Tuning a minibinder against a DMP19 C-terminal domain protein

The starting design is a 92-residue helical minibinder. Its target is a DNA mimic protein DMP19 C-terminal domain-containing protein from Micrococcales, possibly represented here by a single domain.

Target sequence: MDIQQAAIDAYVDRDDSVSERFRAYGAALSFAGGADNAGLVGAIENCLASGCVSDLEAGVAAYQLLGLEPVAALVKRAHAEYVRMRPDGPSQELAEADERFWDELDAHWFAFDVTEQLDLLSSHVQDASEVDE

Starting design: MLEKLFKEVEELTKKWEEKMVKAGYPPERSAFIANAVLLALKNWKRSIREGTGFSKEAIENFLKKLKEVLKESIEKENLRILLHFFFRNPPK

Computed backbone of the complex, before any changes:
Amino acid sequence: MDIQQAAIDAYVDRDDSVSERFRAYGAALSFAGGADNAGLVGAIENCLASGCVSDLEAGVAAYQLLGLEPVAALVKRAHAEYVRMRPDGPSQELAEADERFWDELDAHWFAFDVTEQLDLLSSHVQDASEVDE
Amino acid sequence: MLEKLFKEVEELTKKWEEKMVKAGYPPERSAFIANAVLLALKNWKRSIREGTGFSKEAIENFLKKLKEVLKESIEKENLRILLHFFFRNPPK
């Protein structure tokens, strides 16, 4: 099992025996996996529809902790825009102008290449023994 | 053909969730992962219909892999197999 798989497991399991930084790496990876598959709108919708708003907040906080402030800012903006566009939840199709707006936000997400940035950080994040040891 | 693949993955995902709960995994984590897959299916159908986002071929290739991963995760009763694949591997 590689370090990224271990971090995702630590986050999903809410494992408090590992460092905050390691769980944050898992949170960041988990959000990125959702956004890479479903776009920002889908990743945010999953967090909100599944009752897991804490996963969205954890992702934003994780990007901030890891020094990826532009990514955190994009996710925060996308969340605010999602709530504005769908105040009652995911029950309706977006207007054409809103869909183009989301396509542009997704373009920014993919332009960051968040997965590549997280891969570069993998040598600096480890399990609970890395920093405290 | 693509419509059949979407339906197969959707059905396997619902079966997967039931199997993980029966295997003793927390129901809320099993539901979150299953819902992540189902919402991605909804998004990919929209992307194909609207001509935006991932290409039809990228989505089809990913669905084929996802189907096999779902089957393996069900067979081995191992939630981690789906978790590690889906959250690490976007469509190409």

The binder rests on a largely helical surface. Its helix 2 runs past target N37, A38, E45, N46 and S50, while helix 4 meets the target's N-terminal region, from D2 to D13, and reaches S30, G33 and N37.

Every structure and every shift in binding described here is computed, with no measurement to confirm it. Each mutant is built on the incumbent, the best design so far, and compared with it. Mutations are always in the binder.

1. F32P replaces a helix 2 phenylalanine that lies against target N46, S50 and C52. The mutant comes out behind in the prediction. Proline keeps only the C52 contact, and both the smaller footprint and its tendency to disturb helices may contribute.

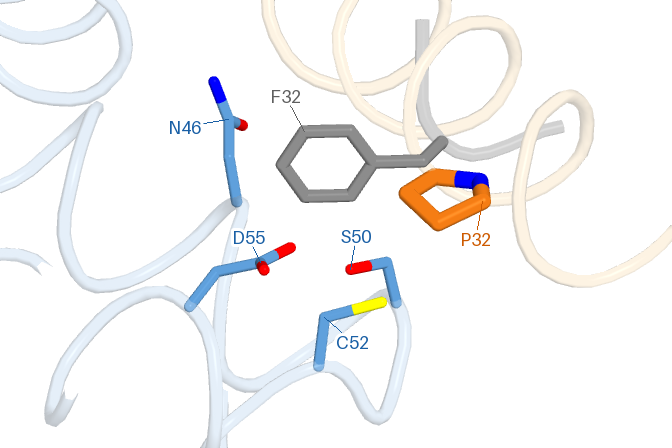
F32P near target N46, S50, C52 and D55, with the old side chain gray, the new one orange and target residues blue. Dashes in these pictures mark polar contacts in a single prediction; the text goes by what most predictions agree on, which may be fewer bonds.

2. L83D changes a helix 4 leucine that rests on target I8 and V12. Predicted affinity is lower. Aspartate makes no lasting contact, probably because a short, charged side chain is a poor partner for this hydrophobic patch.

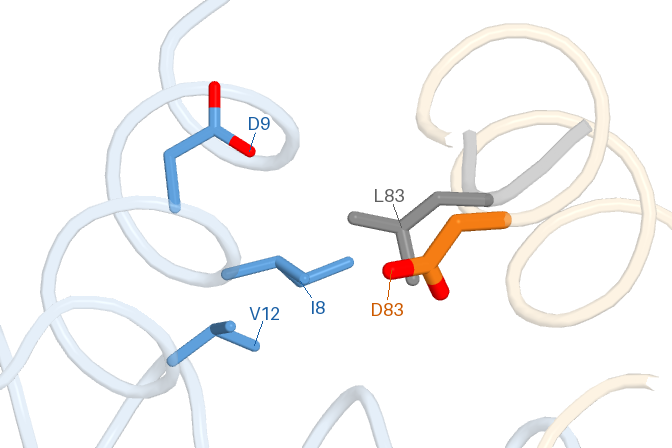
L83D beside target I8, D9 and V12.

3. A31F enlarges a helix 2 alanine that has no consistent contact with the target. It outperforms in silico and becomes the incumbent. The ring lies against target S50, and binder N35 now meets target N46. Added contact surface is one possible explanation.

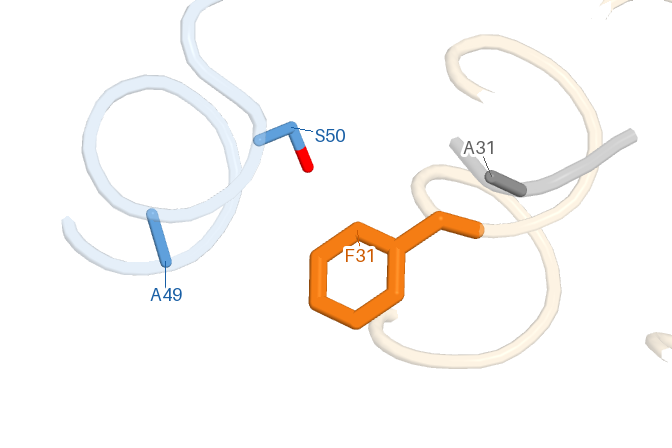
A31F beside target A49 and S50.

4. F54Q+F87I replaces two phenylalanines: F54, in a loop, grazes target D36, and F87, in helix 4, covers target S30 and G33. The pair underperforms in silico. Q54 still only brushes D36, while I87 touches target I8 and S30 but leaves G33, and binder L83 loses I8. The branched isoleucine may fit less well than a flat ring, though the two effects cannot be separated.

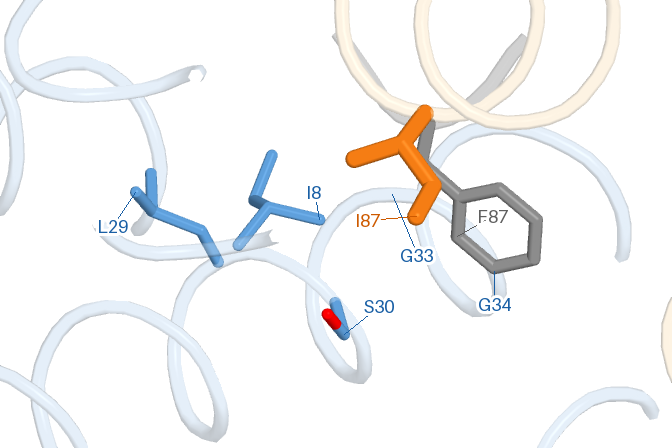
F87I among target I8, L29, S30, G33 and G34.

5. F87M alters only the ring over target S30 and G33. This mutant comes out behind in the prediction. Methionine holds G33 but gives up S30. Neither replacement spans both residues, which suggests that a broad aromatic face suits the shallow surface around the glycine.

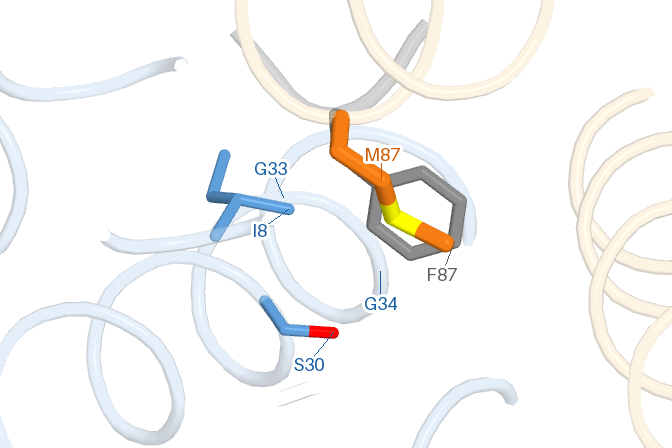
F87M among target I8, S30, G33 and G34.

6. N43L swaps a helix 2 asparagine that, in the incumbent, hydrogen bonds to the backbone of target N37 and touches A38. Predicted affinity is lower. Leucine retains the A38 contact, but its nonpolar side chain cannot form the hydrogen bond, which is the likely cost.

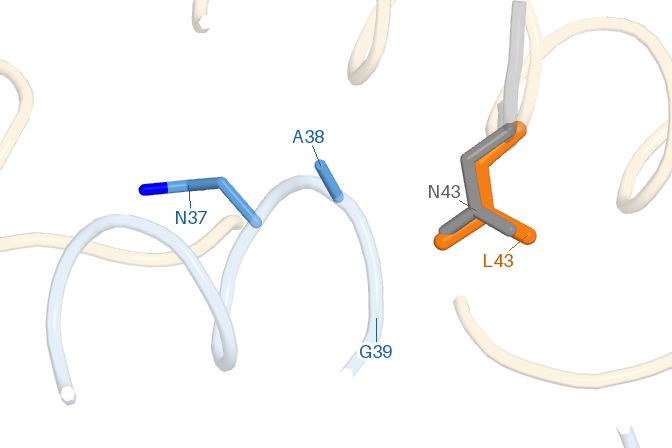
N43L beside target N37, A38 and G39.

7. R46Y+R80L replaces two arginines. R46 in helix 2 forms a salt bridge with target D103, and R80 in helix 4 pairs with target D9 and D13. The mutant comes out far behind in the prediction. It cannot be placed reliably on the target, so its contacts are unknown. Removing charge pairs from both helices is a plausible cause, with neither mutation singled out.

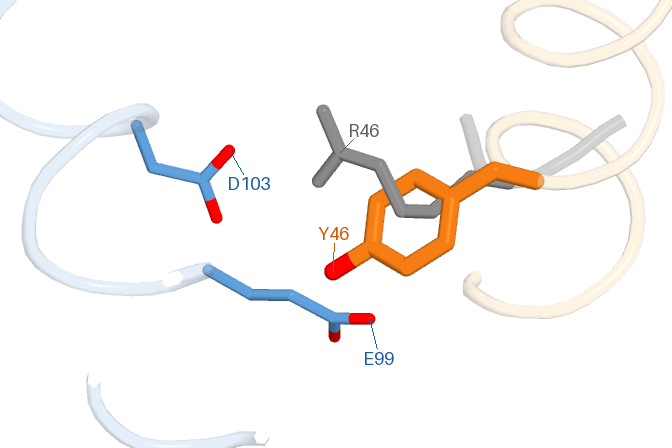
R46Y with target E99 and D103.

8. R29M+A40L changes two helix 2 residues: R29 touches target V12 near the like-charged R14, and A40 sits against target N37. Predicted affinity is much lower, and the bound arrangement is too uncertain to read. Leucine might crowd a tight spot, or the arginine might matter more than its contacts suggest.

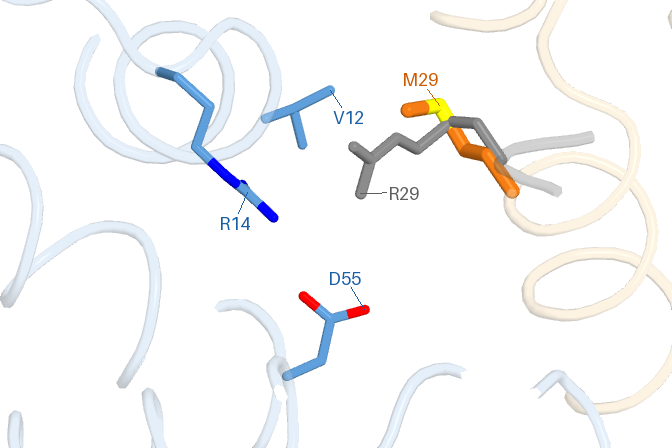
R29M with target V12, R14 and D55.

9. E50R reverses the charge of a helix 2 glutamate lying close to target E99 and D103. It comes out ahead in the prediction and joins A31F in the incumbent. R50 forms salt bridges with both acids. Binder R49 also pairs with target E99, while binder R46 trades its D103 bridge for contact with E99. Turning repulsion into attraction probably drives the gain.

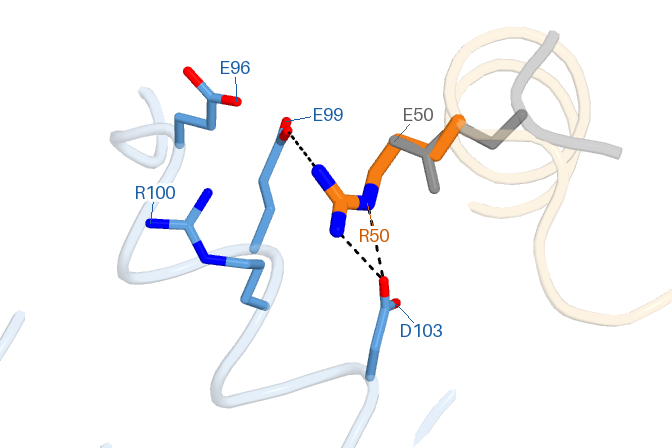
E50R among target E96, E99, R100 and D103.

10. R49A+L83A shortens the arginine paired with target E99 and the leucine on target I8 and V12. The mutant underperforms by a wide margin in silico. A49 loses touch with the target, A83 only skims I8, and binder R46 and R50 no longer nestle against E99. Uncovering the hydrophobic patch would fit the L83D result, but the lost salt bridge may matter too.

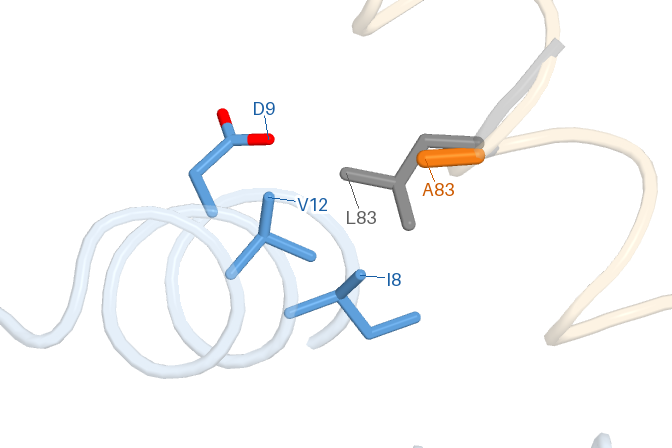
L83A beside target I8, D9 and V12.

11. L39Y puts a ring in place of a helix 2 leucine that touches target G42, E45 and N46. Predicted affinity is about the same, and the incumbent stays. Tyrosine meets the same residues, so the site seems to accept extra bulk without rewarding it.

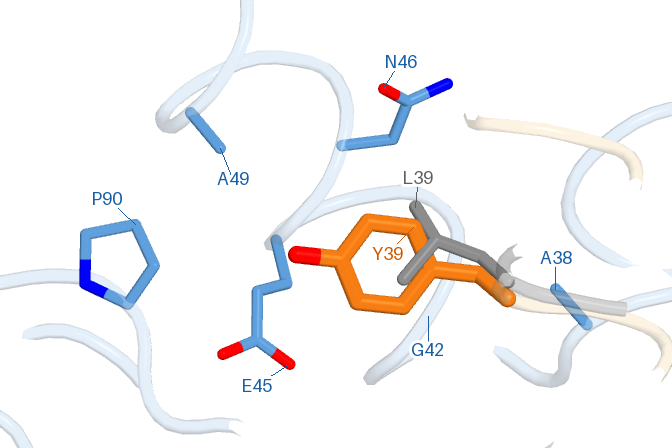
L39Y near target A38, G42, E45, N46 and A49.

12. A40T modifies the alanine now lying against target N37 and A38. The prediction is essentially a tie, so alanine remains. Threonine keeps both contacts and adds a hydrogen bond to the A38 backbone. That bond may merely repay the cost of taking a hydroxyl out of water.

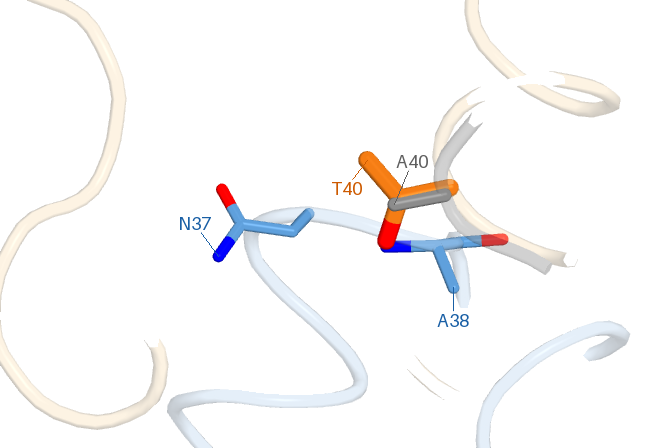
A40T beside target N37 and A38.

13. N35S shortens a helix 2 asparagine that both leans on and hydrogen bonds to target N46. It draws level in silico and is not carried forward. Serine preserves the hydrogen bond alone, suggesting that the extra packing counts for little.

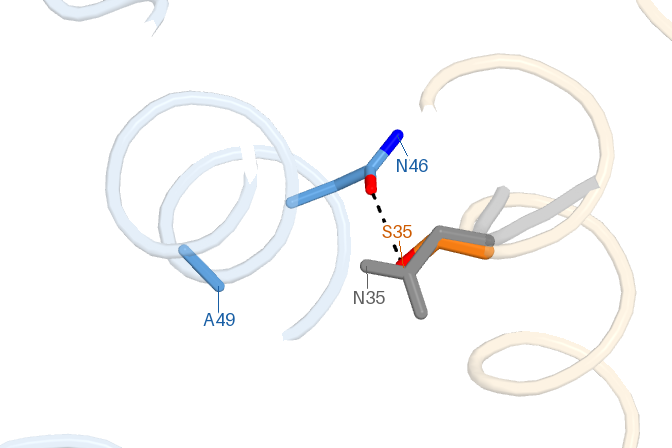
N35S beside target N46 and A49.

14. F32M replaces a ring that, in the incumbent, contacts target N46 and C47, while its backbone hydrogen bonds to N46. Predicted affinity hardly moves, and phenylalanine stays. Methionine keeps just the backbone bond. The ring therefore looks dispensable, and proline's earlier penalty may have come more from its effect on the helix.

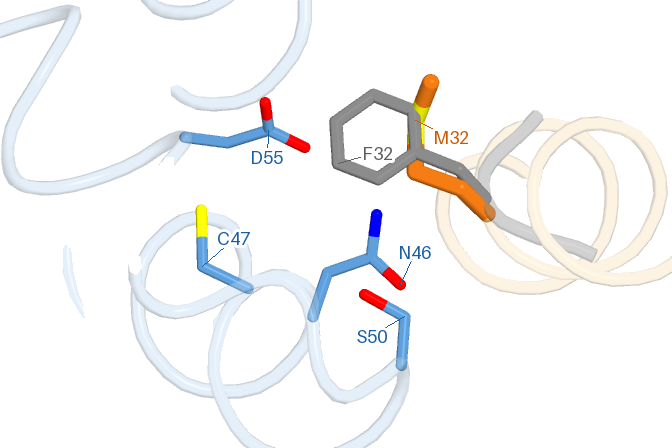
F32M near target N46, C47, S50 and D55.

15. R49S+R50W exchanges neighboring arginines, both paired with target E99 and the second also with D103. The mutant comes out behind in the prediction. S49 has no stable partner, and W50 lies against target E96 and R100. That new surface apparently fails to make up for the salt bridges the pair gives up.

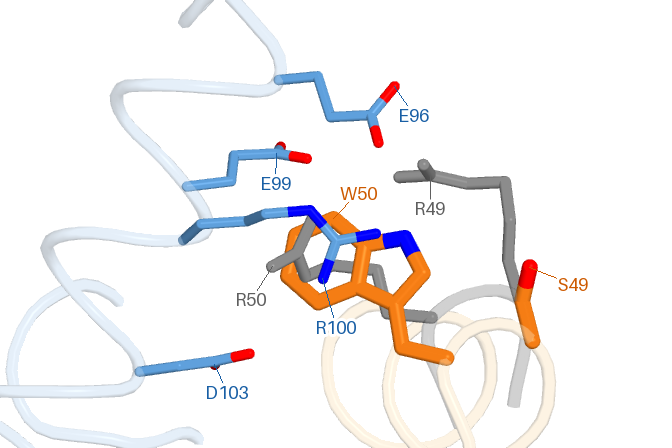
R49S+R50W among target E96, E99, R100 and D103.

16. F31N puts a small amide in place of the ring on target S50. The two designs are about even in silico, so F31 stays. Asparagine hydrogen bonds to S50, binder F32 gains target C52, and binder N35 lets go of target N46. These gains and losses may cancel.

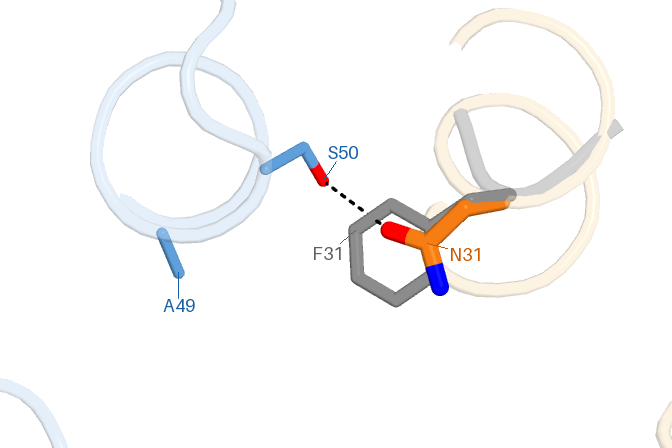
F31N beside target A49 and S50.

17. F31K replaces the same ring on target S50 with a flexible, charged side chain. Predicted affinity is again about unchanged, and the incumbent holds. Lysine finds no regular partner, and binder N35 loses target N46. Neither the S50 nor the N35 contact seems essential, so the contacts do not explain why phenylalanine, asparagine and lysine fare alike when alanine fared worse.

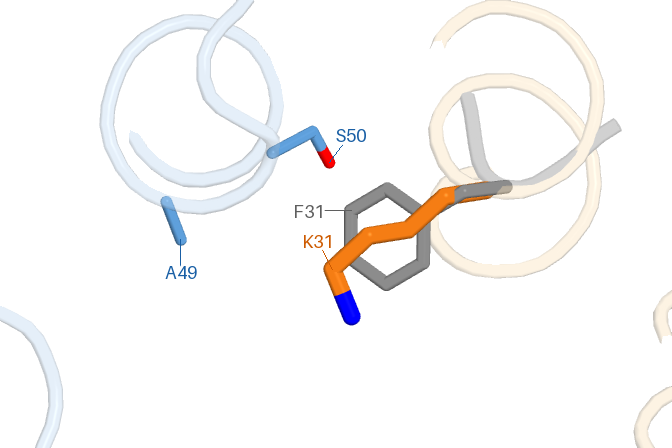
F31K beside target A49 and S50.

18. L39N+P90R changes the leucine on target G42, E45 and N46, along with a proline in the binder's C-terminal loop that touches target D36. Predicted affinity is higher, and both mutations enter the incumbent. N39 covers less surface but hydrogen bonds to the G42 backbone. R90 forms a salt bridge with D36 and a hydrogen bond with target T115, and the backbone of binder N89 bonds to target N37. The added polar contacts probably help, although neither mutation is tested alone.

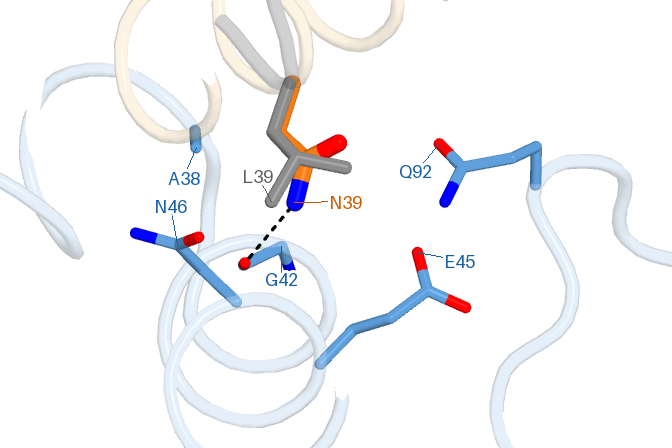
L39N near target A38, G42, E45, N46 and Q92.

19. W44Y+R80K alters a helix 2 tryptophan that rests on target N37 and bonds to its backbone, plus the arginine paired with target D9 and D13. The mutant roughly matches the incumbent in the prediction and is not kept. Y44 still touches and hydrogen bonds to N37, and K80 retains the salt bridges. Preserving the chemistry at both sites appears to be enough.

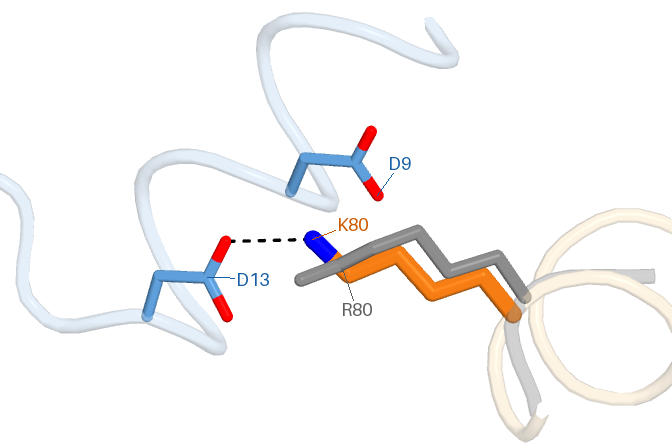
R80K beside target D9 and D13.

The best design overall is A31F+L39N+E50R+P90R. It comes out far ahead of the start in the prediction, and its interface is modelled with confidence.

Final design: MLEKLFKEVEELTKKWEEKMVKAGYPPERSFFIANAVLNALKNWKRSIRRGTGFSKEAIENFLKKLKEVLKESIEKENLRILLHFFFRNRPK

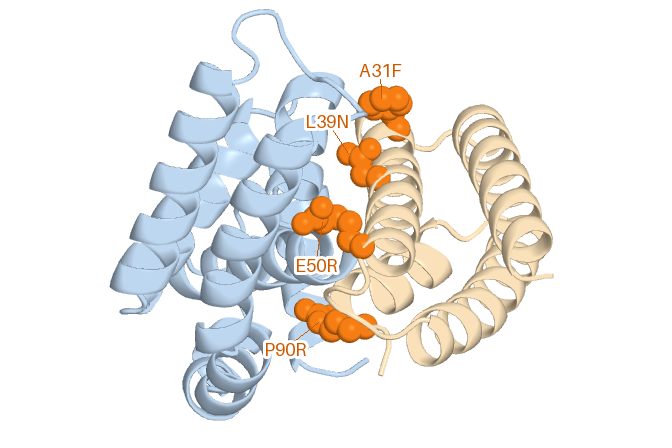
The final complex, with the target pale blue, the binder pale orange and the side chains that differ from the start as orange spheres.

Against this target, the predictions favor positive charge facing its acidic patches. Binder R46, R49 and R50 gather at target E99 and D103, binder R80 pairs with target D9 and D13, and binder R90 meets target D36. Lysine also appears to serve at position 80. The modelled interface relies on nonpolar contact from helix 4 as well, with leucine at 83 over target I8 and V12 and phenylalanine at 87 across target S30 and G33.

In the middle of the interface, the predictions favor hydrogen bonds to the target's backbone, most clearly from binder N43 to target N37. Binder N39 adds another and is favored in combination with R90. Nearby, alanine or threonine fits at binder position 40, and an aromatic residue that can hydrogen bond fits at 44. Positions 31, 32 and 35 allow some variety, although alanine at 31 and proline at 32 are disfavored.

The predictions argue against acidic side chains at binder positions 50 and 83, leucine in place of the hydrogen-bonding N43, and giving up the ring at 87. The largest predicted losses all come from double mutants that remove at least one interface arginine, so such combinations are the first to avoid.